# Substitutions in a nanobody against an HTH arsR-type protein

The target is an HTH arsR-type domain-containing protein from Pseudomonadota.

Target sequence: MRSSNETSRDQPEEAAAPSDLLHDLRPHAALAVRLLKAMAHEERLLILCRLLAGECSAGELARDSALSQSAFSQHLTVLRGEGLVTSRKEAQTVFYSLARPDVADILYVLKRSCGA

Starting nanobody, numbered sequentially along the chain: EVQLVESGGGLVQPGGSLRLSCAASGFKFELYIMSWVRQAPGKGLEWVATITPLSIVIDYVDSVKGRFTISRDNAKKSLYLQMNSLRAEDTAVYYCAKWNGSDSGGGFGYRGQGTLVTVSS

Computed backbone of the complex, before any changes:
């Protein structure tokens, strides 16, 4: 019994099933696009993939990047500002980790879609 | 710091069932992809199943599809494996593992000490 109150007063729903999805998605579309845009960069995807294994320092994340340190740090700033990663400071080192569970679900789907 | 403790293994007859549990601590379990892997006597590690943090994507090795069910309870920081219709070839030490982003990249990530499942007539 999913919902105890399916019909509140009228029976407004009609049309095809895809129209129900569009109606439900529309109020969330801006947030969804913002999440996708935050992930839509090769360097940011790689950072998120490395964080699937756990917390990493900024230096550990930058080790394989061809970017300057300032350019790489801007990507971390984007990810943190958009809420995809969080950071903590321990002594003079900053560590990053994933901040929301849906990122890992999305990355796993991308792995399946783009790889074998 | 990261700790994974498996339990629920034992001796069972073919066709029987067992439910494995894994208690996680020392990390934000609810944010990470988790797997079960197993090691049969004298063999290498074999991946068994994977579940994403929101349980939206679940994968199994072909040999256990339809018989095993992976699940998780993020509030209890626990991972489970319900094993039904057990066969002799399911005999192995089962490990709970934190998936590290690569199927081939070392294979194990963080994993516990394991729990032995013996399926024997």
């Amino acid at each position: 019994m999913r919902s105890s109150n399916e019909t509140s007063r009228d029976q407004p729903e009609e049309a095809a099933a895809p129209s129900d999805l569009l109606h439900d998605l529309r109020p969330h579309a801006a947030l969804a696009v913002r999440l996708l845009k935050a992930m839509a960069h090769e360097e940011r995807l790689l950072i998120l993939c490395r964080l699937l294994a756990g917390e990493c320092s900024a230096g550990e994340l930058a080790r394989d990047s061809a970017l300057s340190q300032s350019a790489f740090s801007q990507h971390l700033t984007v990810l943190r500002g958009e809420g995809l990663v969080t950071s903590r400071k321990e002594a003079q080192t900053v560590f990053y980790s994933l901040a929301r569970p849906d990122v890992a679900d999305i990355l796993y789907v991308l792995k399946r879609s783009c790889g074998a | 710091e990261v700790q994974l403790v498996e339990s629920g293994g034992g001796l069972v007859q073919p066709g029987g069932s067992l439910r494995l549990s894994c208690a996680a601590s020392g990390f934000k379990f609810e944010l990470y992809i988790m797997s079960w892997v197993r090691q049969a006597p004298g063999k290498g590690l074999e991946w068994v199943a994977t579940i994403t943090p929101l349980s939206i994507v679940i994968d199994y090795v072909d040999s256990v599809k339809g018989r095993f069910t992976i699940s998780r309870d993020n509030a209890k920081k626990s991972l489970y494996l319900q094993m039904n219709s057990l066969r002799a070839e399911d005999t192995a030490v089962y490990y709970c593992a934190k998936w590290n982003g690569s199927d081939s990249g070392g294979g194990f990530g963080y994993r516990g000490q394991g729990t032995l499942v013996t399926v024997s007539s």

All structures and changes in binding here are computed, not measured.

## N100I

In the binder's CDR3, N100 only grazes target A53. At first look, N100I seems neutral for predicted binding, so the start remains the working design. Isoleucine rests against A53, but binder D103 loses its salt bridge to target K111, and the two effects may cancel.

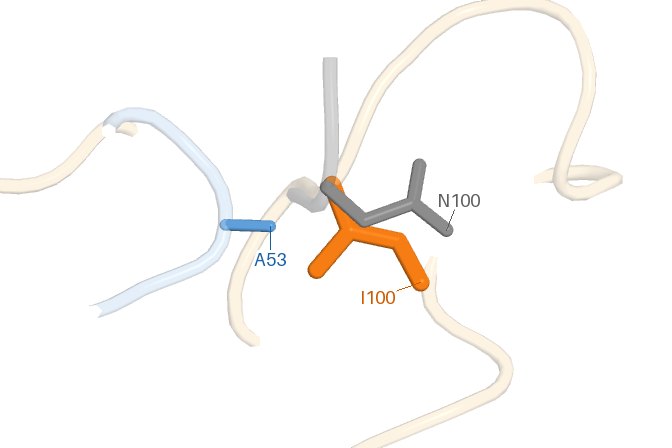
N100I beside target A53, with the old side chain gray, the new one orange and the target blue. Throughout, dashed lines are the polar contacts of just the one model drawn; the description keeps to bonds found in a majority of the models.

## I56S/K98L/N100I

Binder I56, in CDR2, lies against target D105. In CDR3, K98 hydrogen-bonds to the backbone of target A53, which N100 grazes. Carrying these substitutions, the modelled complex appears more stable, and this candidate becomes the working design.

S56 hydrogen-bonds to D105, plausibly suiting a carboxylate better than isoleucine does. L98 brushes target L52 and A53, and I100 rests on A53. Binder I33 and D59 gain packing against target L52 and Y108 respectively, while the salt bridge to K111 goes. No single substitution can take the credit.

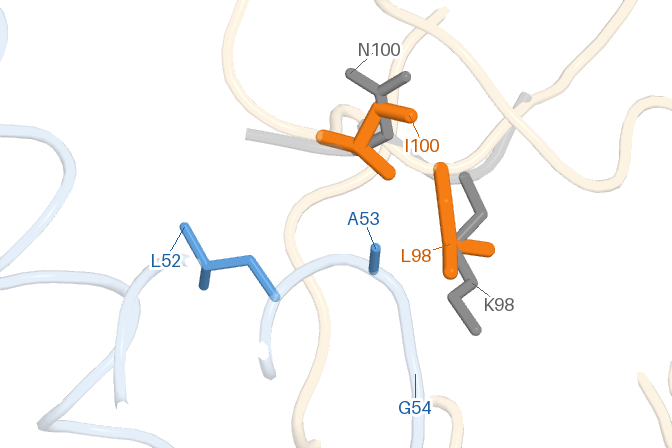
K98L and N100I near target L52, A53 and G54.

## V57L

In CDR2, V57 sits against target Y108 and R112. With leucine here, the complex is predicted to form less readily, so valine stays. L57 meets target D105, Y108 and V109, while binder L54 loses its backbone hydrogen bond to D105 and binder I33 leaves target L52. The longer side chain may nudge the loop out of place.

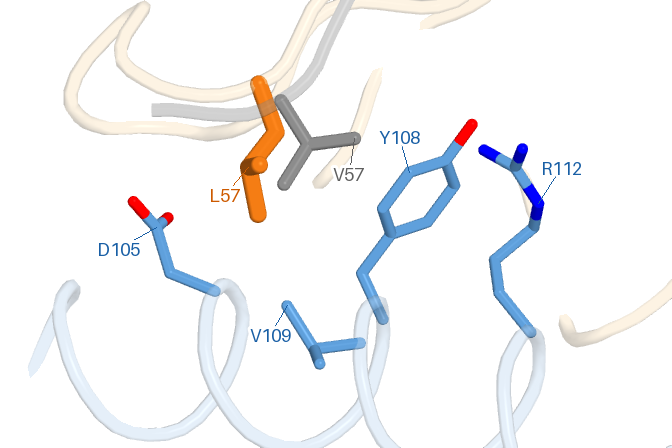
V57L with target D105, Y108, V109 and R112.

## L54I/D59S/I100V

Binder L54 covers target P101, D102 and D105, and binder I100 touches target A53. D59, in CDR2, hydrogen-bonds to target Y108 and forms a salt bridge with target R112. Given these substitutions, predicted binding drops sharply, and none is kept.

I54 and V100 retain their partners. S59 keeps the hydrogen bond but loses the salt bridge and its packing against Y108. The missing charge is my main suspect, though it is not isolated here.

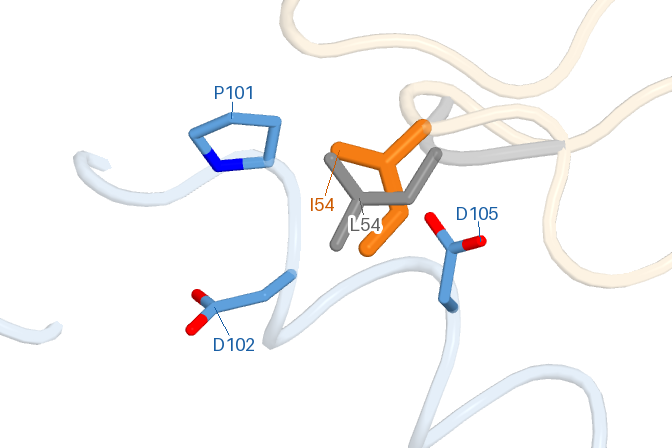
L54I against target P101, D102 and D105.

## V57W

Tryptophan replaces binder V57, the neighbour of target Y108 and R112. For this candidate, predicted association is strongly disfavored relative to the working design. W57 reaches target D105, Y108 and V109 but leaves R112. Taken with leucine, this suggests little room for anything larger than valine against this helix.

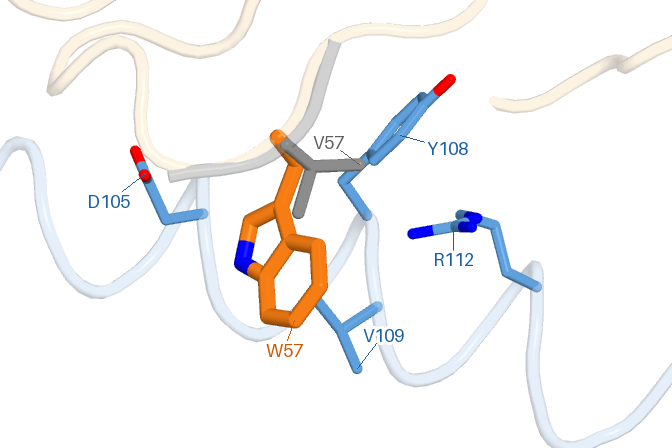
V57W with target D105, Y108, V109 and R112.

## P53N/L54F/I100V

In CDR2, P53 contacts target P101 and A104, and L54 contacts target P101, D102 and D105. Binder I100 meets target A53. On a quick reading, these substitutions seem to hurt predicted binding badly. The binder cannot be placed reliably, so its new contacts are unknown. Losing proline's rigidity beside a bulkier residue might distort the loop.

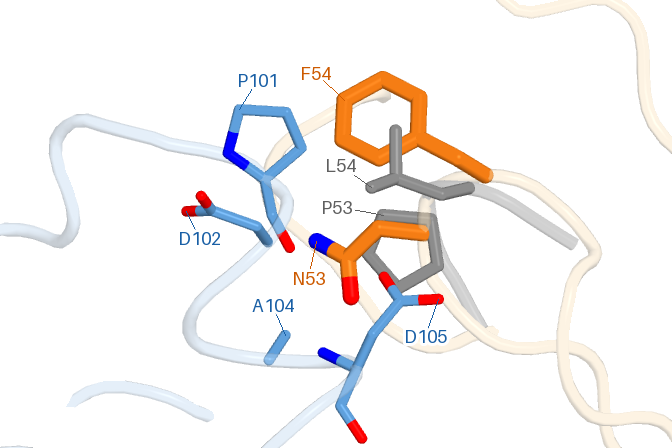
P53N and L54F laid onto the working design's pose, near target P101, D102, A104 and D105.

## T52W

T52, in CDR2, hydrogen-bonds to target D105 and nestles against it and target Y108. Carrying T52W, the computed complex appears far less stable than the working design. No dependable arrangement emerges. Tryptophan removes the hydroxyl and probably cannot fit where threonine does.

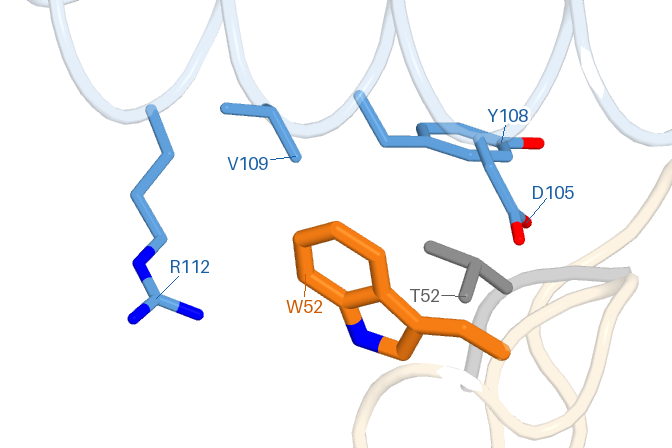
T52W near target D105, Y108, V109 and R112.

## V57L/L98K/W99Y

Binder V57 touches target Y108 and R112. In CDR3, L98 skims target L52 and A53, and W99 lies against target Y108 and K111. If the binder takes all three substitutions, the complex is expected to form much less readily.

Yet L57 keeps its partners and adds target V109, K98 regains the hydrogen bond to A53, and Y99 touches the same residues as tryptophan. The contacts do not explain the loss, although V57L is unfavorable alone.

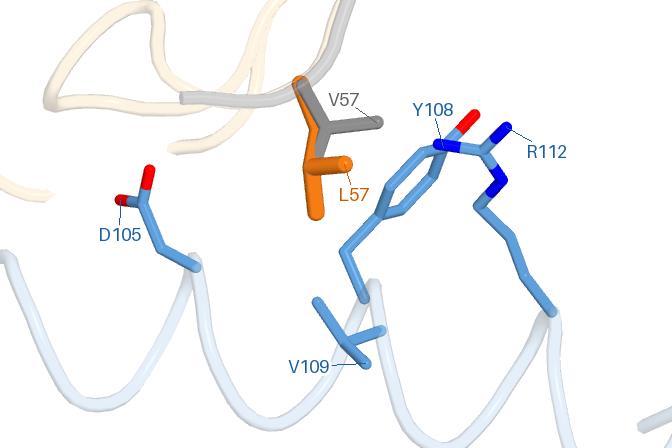
V57L beside target D105, Y108, V109 and R112.

## Y32Q/D59S/S102F

Y32, in CDR1, rests on target L52 and G54. Binder D59 holds target Y108 and R112, and S102, in CDR3, grazes target K111. Predicted binding falls steeply with these substitutions.

Q32 and S59 hardly reach their former partners, while F102 finds target C49. That contact apparently cannot repay the loss of both aromatic packing and a salt bridge.

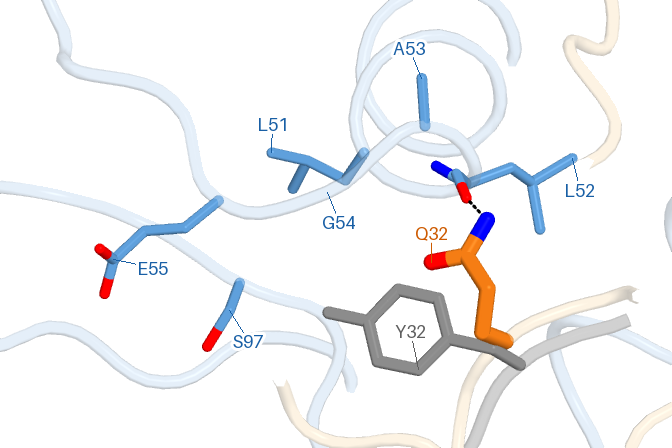
Y32Q near target L51, L52, A53, G54, E55 and S97.

## S56K

Binder S56 hydrogen-bonds to target D105. With lysine in its place, modelled association is disfavored relative to the working design. K56 scarcely contacts D105 and forms no salt bridge. Despite its complementary charge, lysine is probably too long to stand in for the hydroxyl.

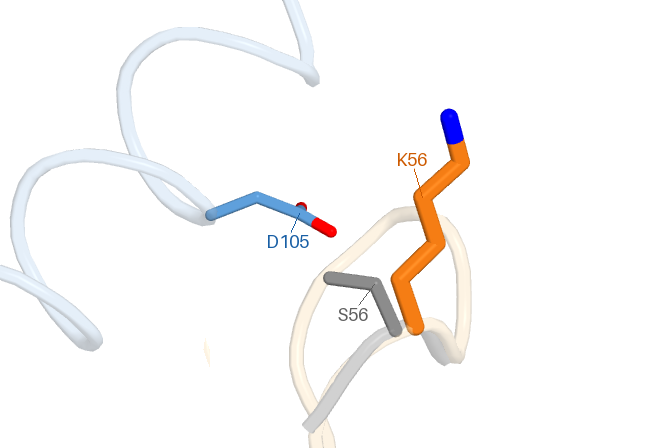
S56K beside target D105.

## L54D

Binder L54 covers target P101, D102 and D105, with a backbone hydrogen bond to D105. At a glance, L54D seems very damaging to predicted binding. No trustworthy placement results, but the likely problem is that a carboxylate replaces a hydrophobic contact beside two target aspartates, which should repel it.

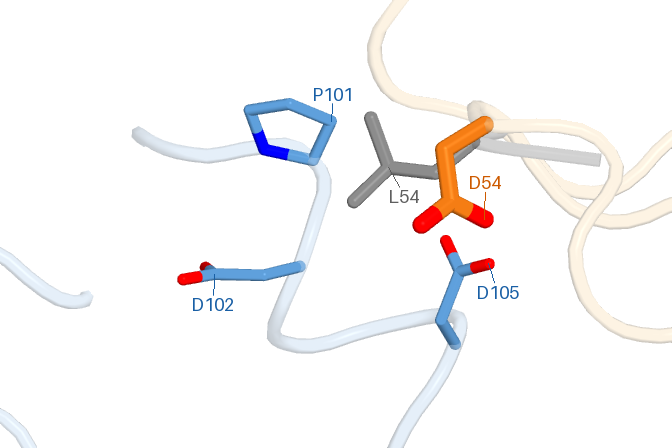
L54D laid onto the working design's pose, near target P101, D102 and D105.

## S102L

Binder S102 makes only glancing contact with target K111. Carrying S102L, the modelled complex appears about as stable as the working design, which keeps serine. Leucine engages K111 no further, suggesting a position at the rim of the interface.

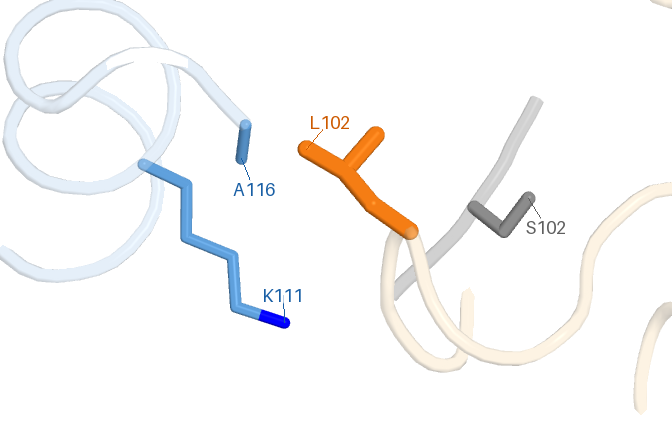
S102L near target K111 and A116.

## L31N/Y32W/S55D

In CDR1, L31 lies along target A99, R100 and P101, and Y32 meets target L52 and G54. S55, in CDR2, brushes target D105. With these substitutions, the complex is predicted to form far less readily.

Its geometry is too uncertain to read. Lost hydrophobic surface at 31, crowding at 32 and an acid near D105 could each contribute.

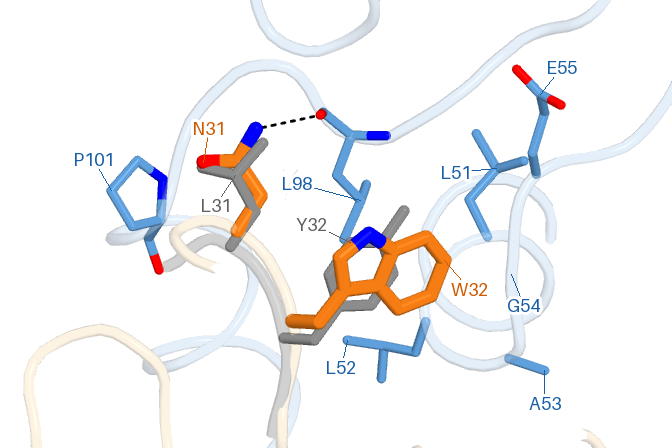
L31N and Y32W near target L51 through E55, L98 and P101.

## S55V

Binder S55 is only just in reach of target D105. Given S55V, predicted binding rises, and this candidate becomes the working design.

Valine hardly touches D105 either, but binder S56 gains a backbone hydrogen bond to it, and binder L98 settles against target A53. The benefit looks indirect, perhaps because a β-branched residue steadies the CDR2 turn.

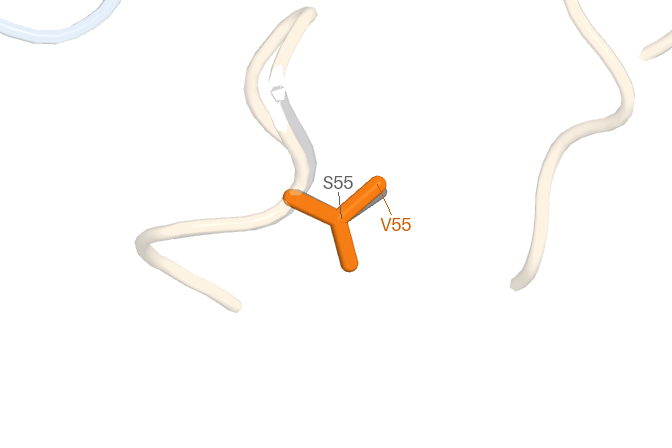
S55V, with no target residue close enough to be drawn.

## I33K

I33, in CDR1, sits among target L52, A104 and Y108. For the binder carrying I33K, predicted association is strongly disfavored relative to the working design.

K33 retains only Y108, and the binder shifts. Despite some new CDR2 contacts, binder L31, Y32 and T50 lose target A99, L52 and Y108 respectively. This hydrophobic patch probably cannot accommodate a charge.

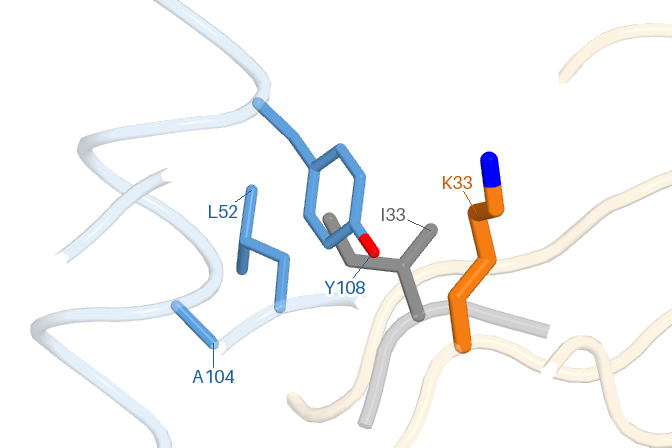
I33K with target L52, A104 and Y108.

## L31F/I33M/D59Y

Binder L31 lines target A99 through P101, binder I33 meets target L52, A104 and Y108, and binder D59 engages target Y108 and R112. On first inspection, these substitutions seem to hurt predicted binding severely. No reliable complex is available to examine. Three larger side chains may overfill the interface, and the acid facing R112 is gone.

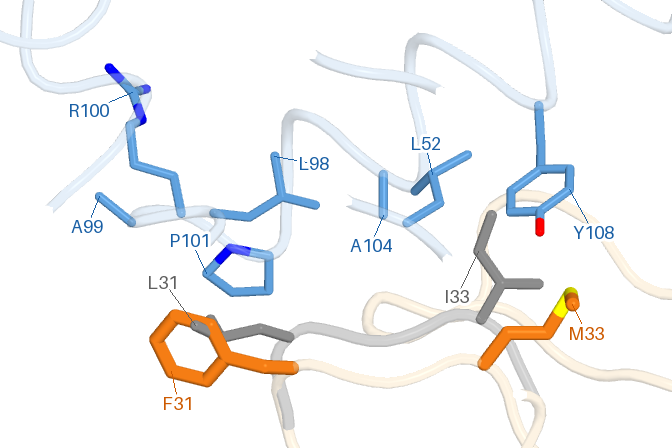
L31F and I33M near target L52, L98 through P101, A104 and Y108.

## D59Y

Binder D59 leans on and hydrogen-bonds to target Y108 while pairing with target R112. Carrying D59Y alone, the computed complex appears much less stable than the working design. Tyrosine lies against R112 but loses both polar interactions. Every candidate lacking this aspartate fares badly, which suggests that its salt bridge matters.

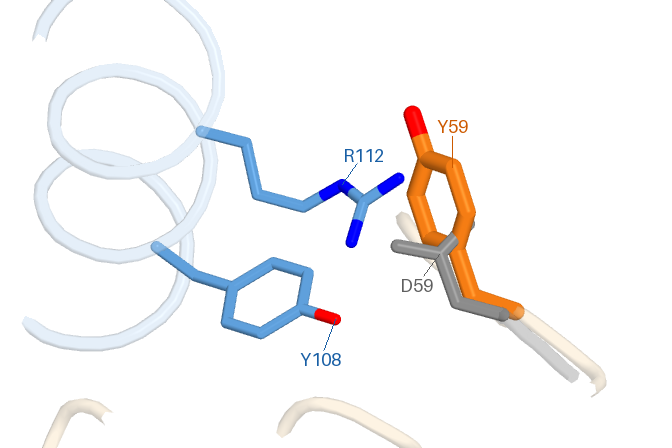
D59Y beside target Y108 and R112.

## S55V/I56S/K98L/N100I

The best design carries S55V/I56S/K98L/N100I. It is predicted to bind far better than the start, with moderate confidence in the modelled interface.

Final sequence: EVQLVESGGGLVQPGGSLRLSCAASGFKFELYIMSWVRQAPGKGLEWVATITPLVSVIDYVDSVKGRFTISRDNAKKSLYLQMNSLRAEDTAVYYCALWIGSDSGGGFGYRGQGTLVTVSS

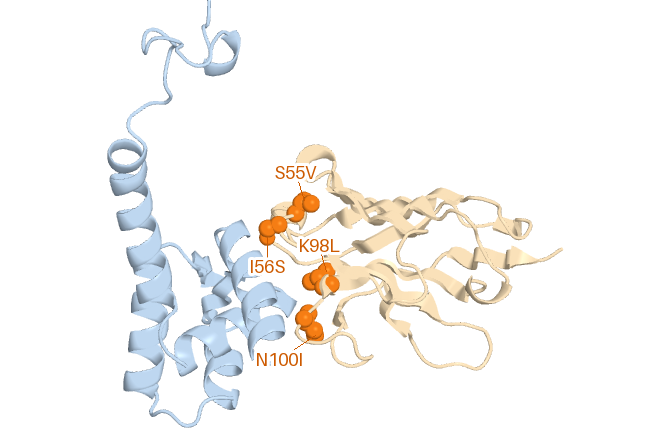
The whole final complex, with the target pale blue, the binder pale orange and side chains that differ from the start as orange spheres.

The predictions favor a binder that fits closely along the target helix from P101 to R112. Target D105 suits small hydrogen-bonding partners, binder T52 and S56, flanked by nonpolar P53, L54 and V55. Binder position 57 does best with compact valine, and 59 with an aspartate that reaches both target Y108 and R112.

Elsewhere they favor mostly hydrophobic contact. Binder L31 covers target A99 through P101, Y32 covers target L52 and G54, and I33 fills the patch at target L52, A104 and Y108. In CDR3, W99 spans target L52, Y108 and K111, L98 and I100 meet target A53, and G101 makes a backbone hydrogen bond to K111.

On the binder, the predictions argue against lysine at 33 or 56, an acid at 54, extra bulk at 52 or 57, and giving up the aspartate at 59.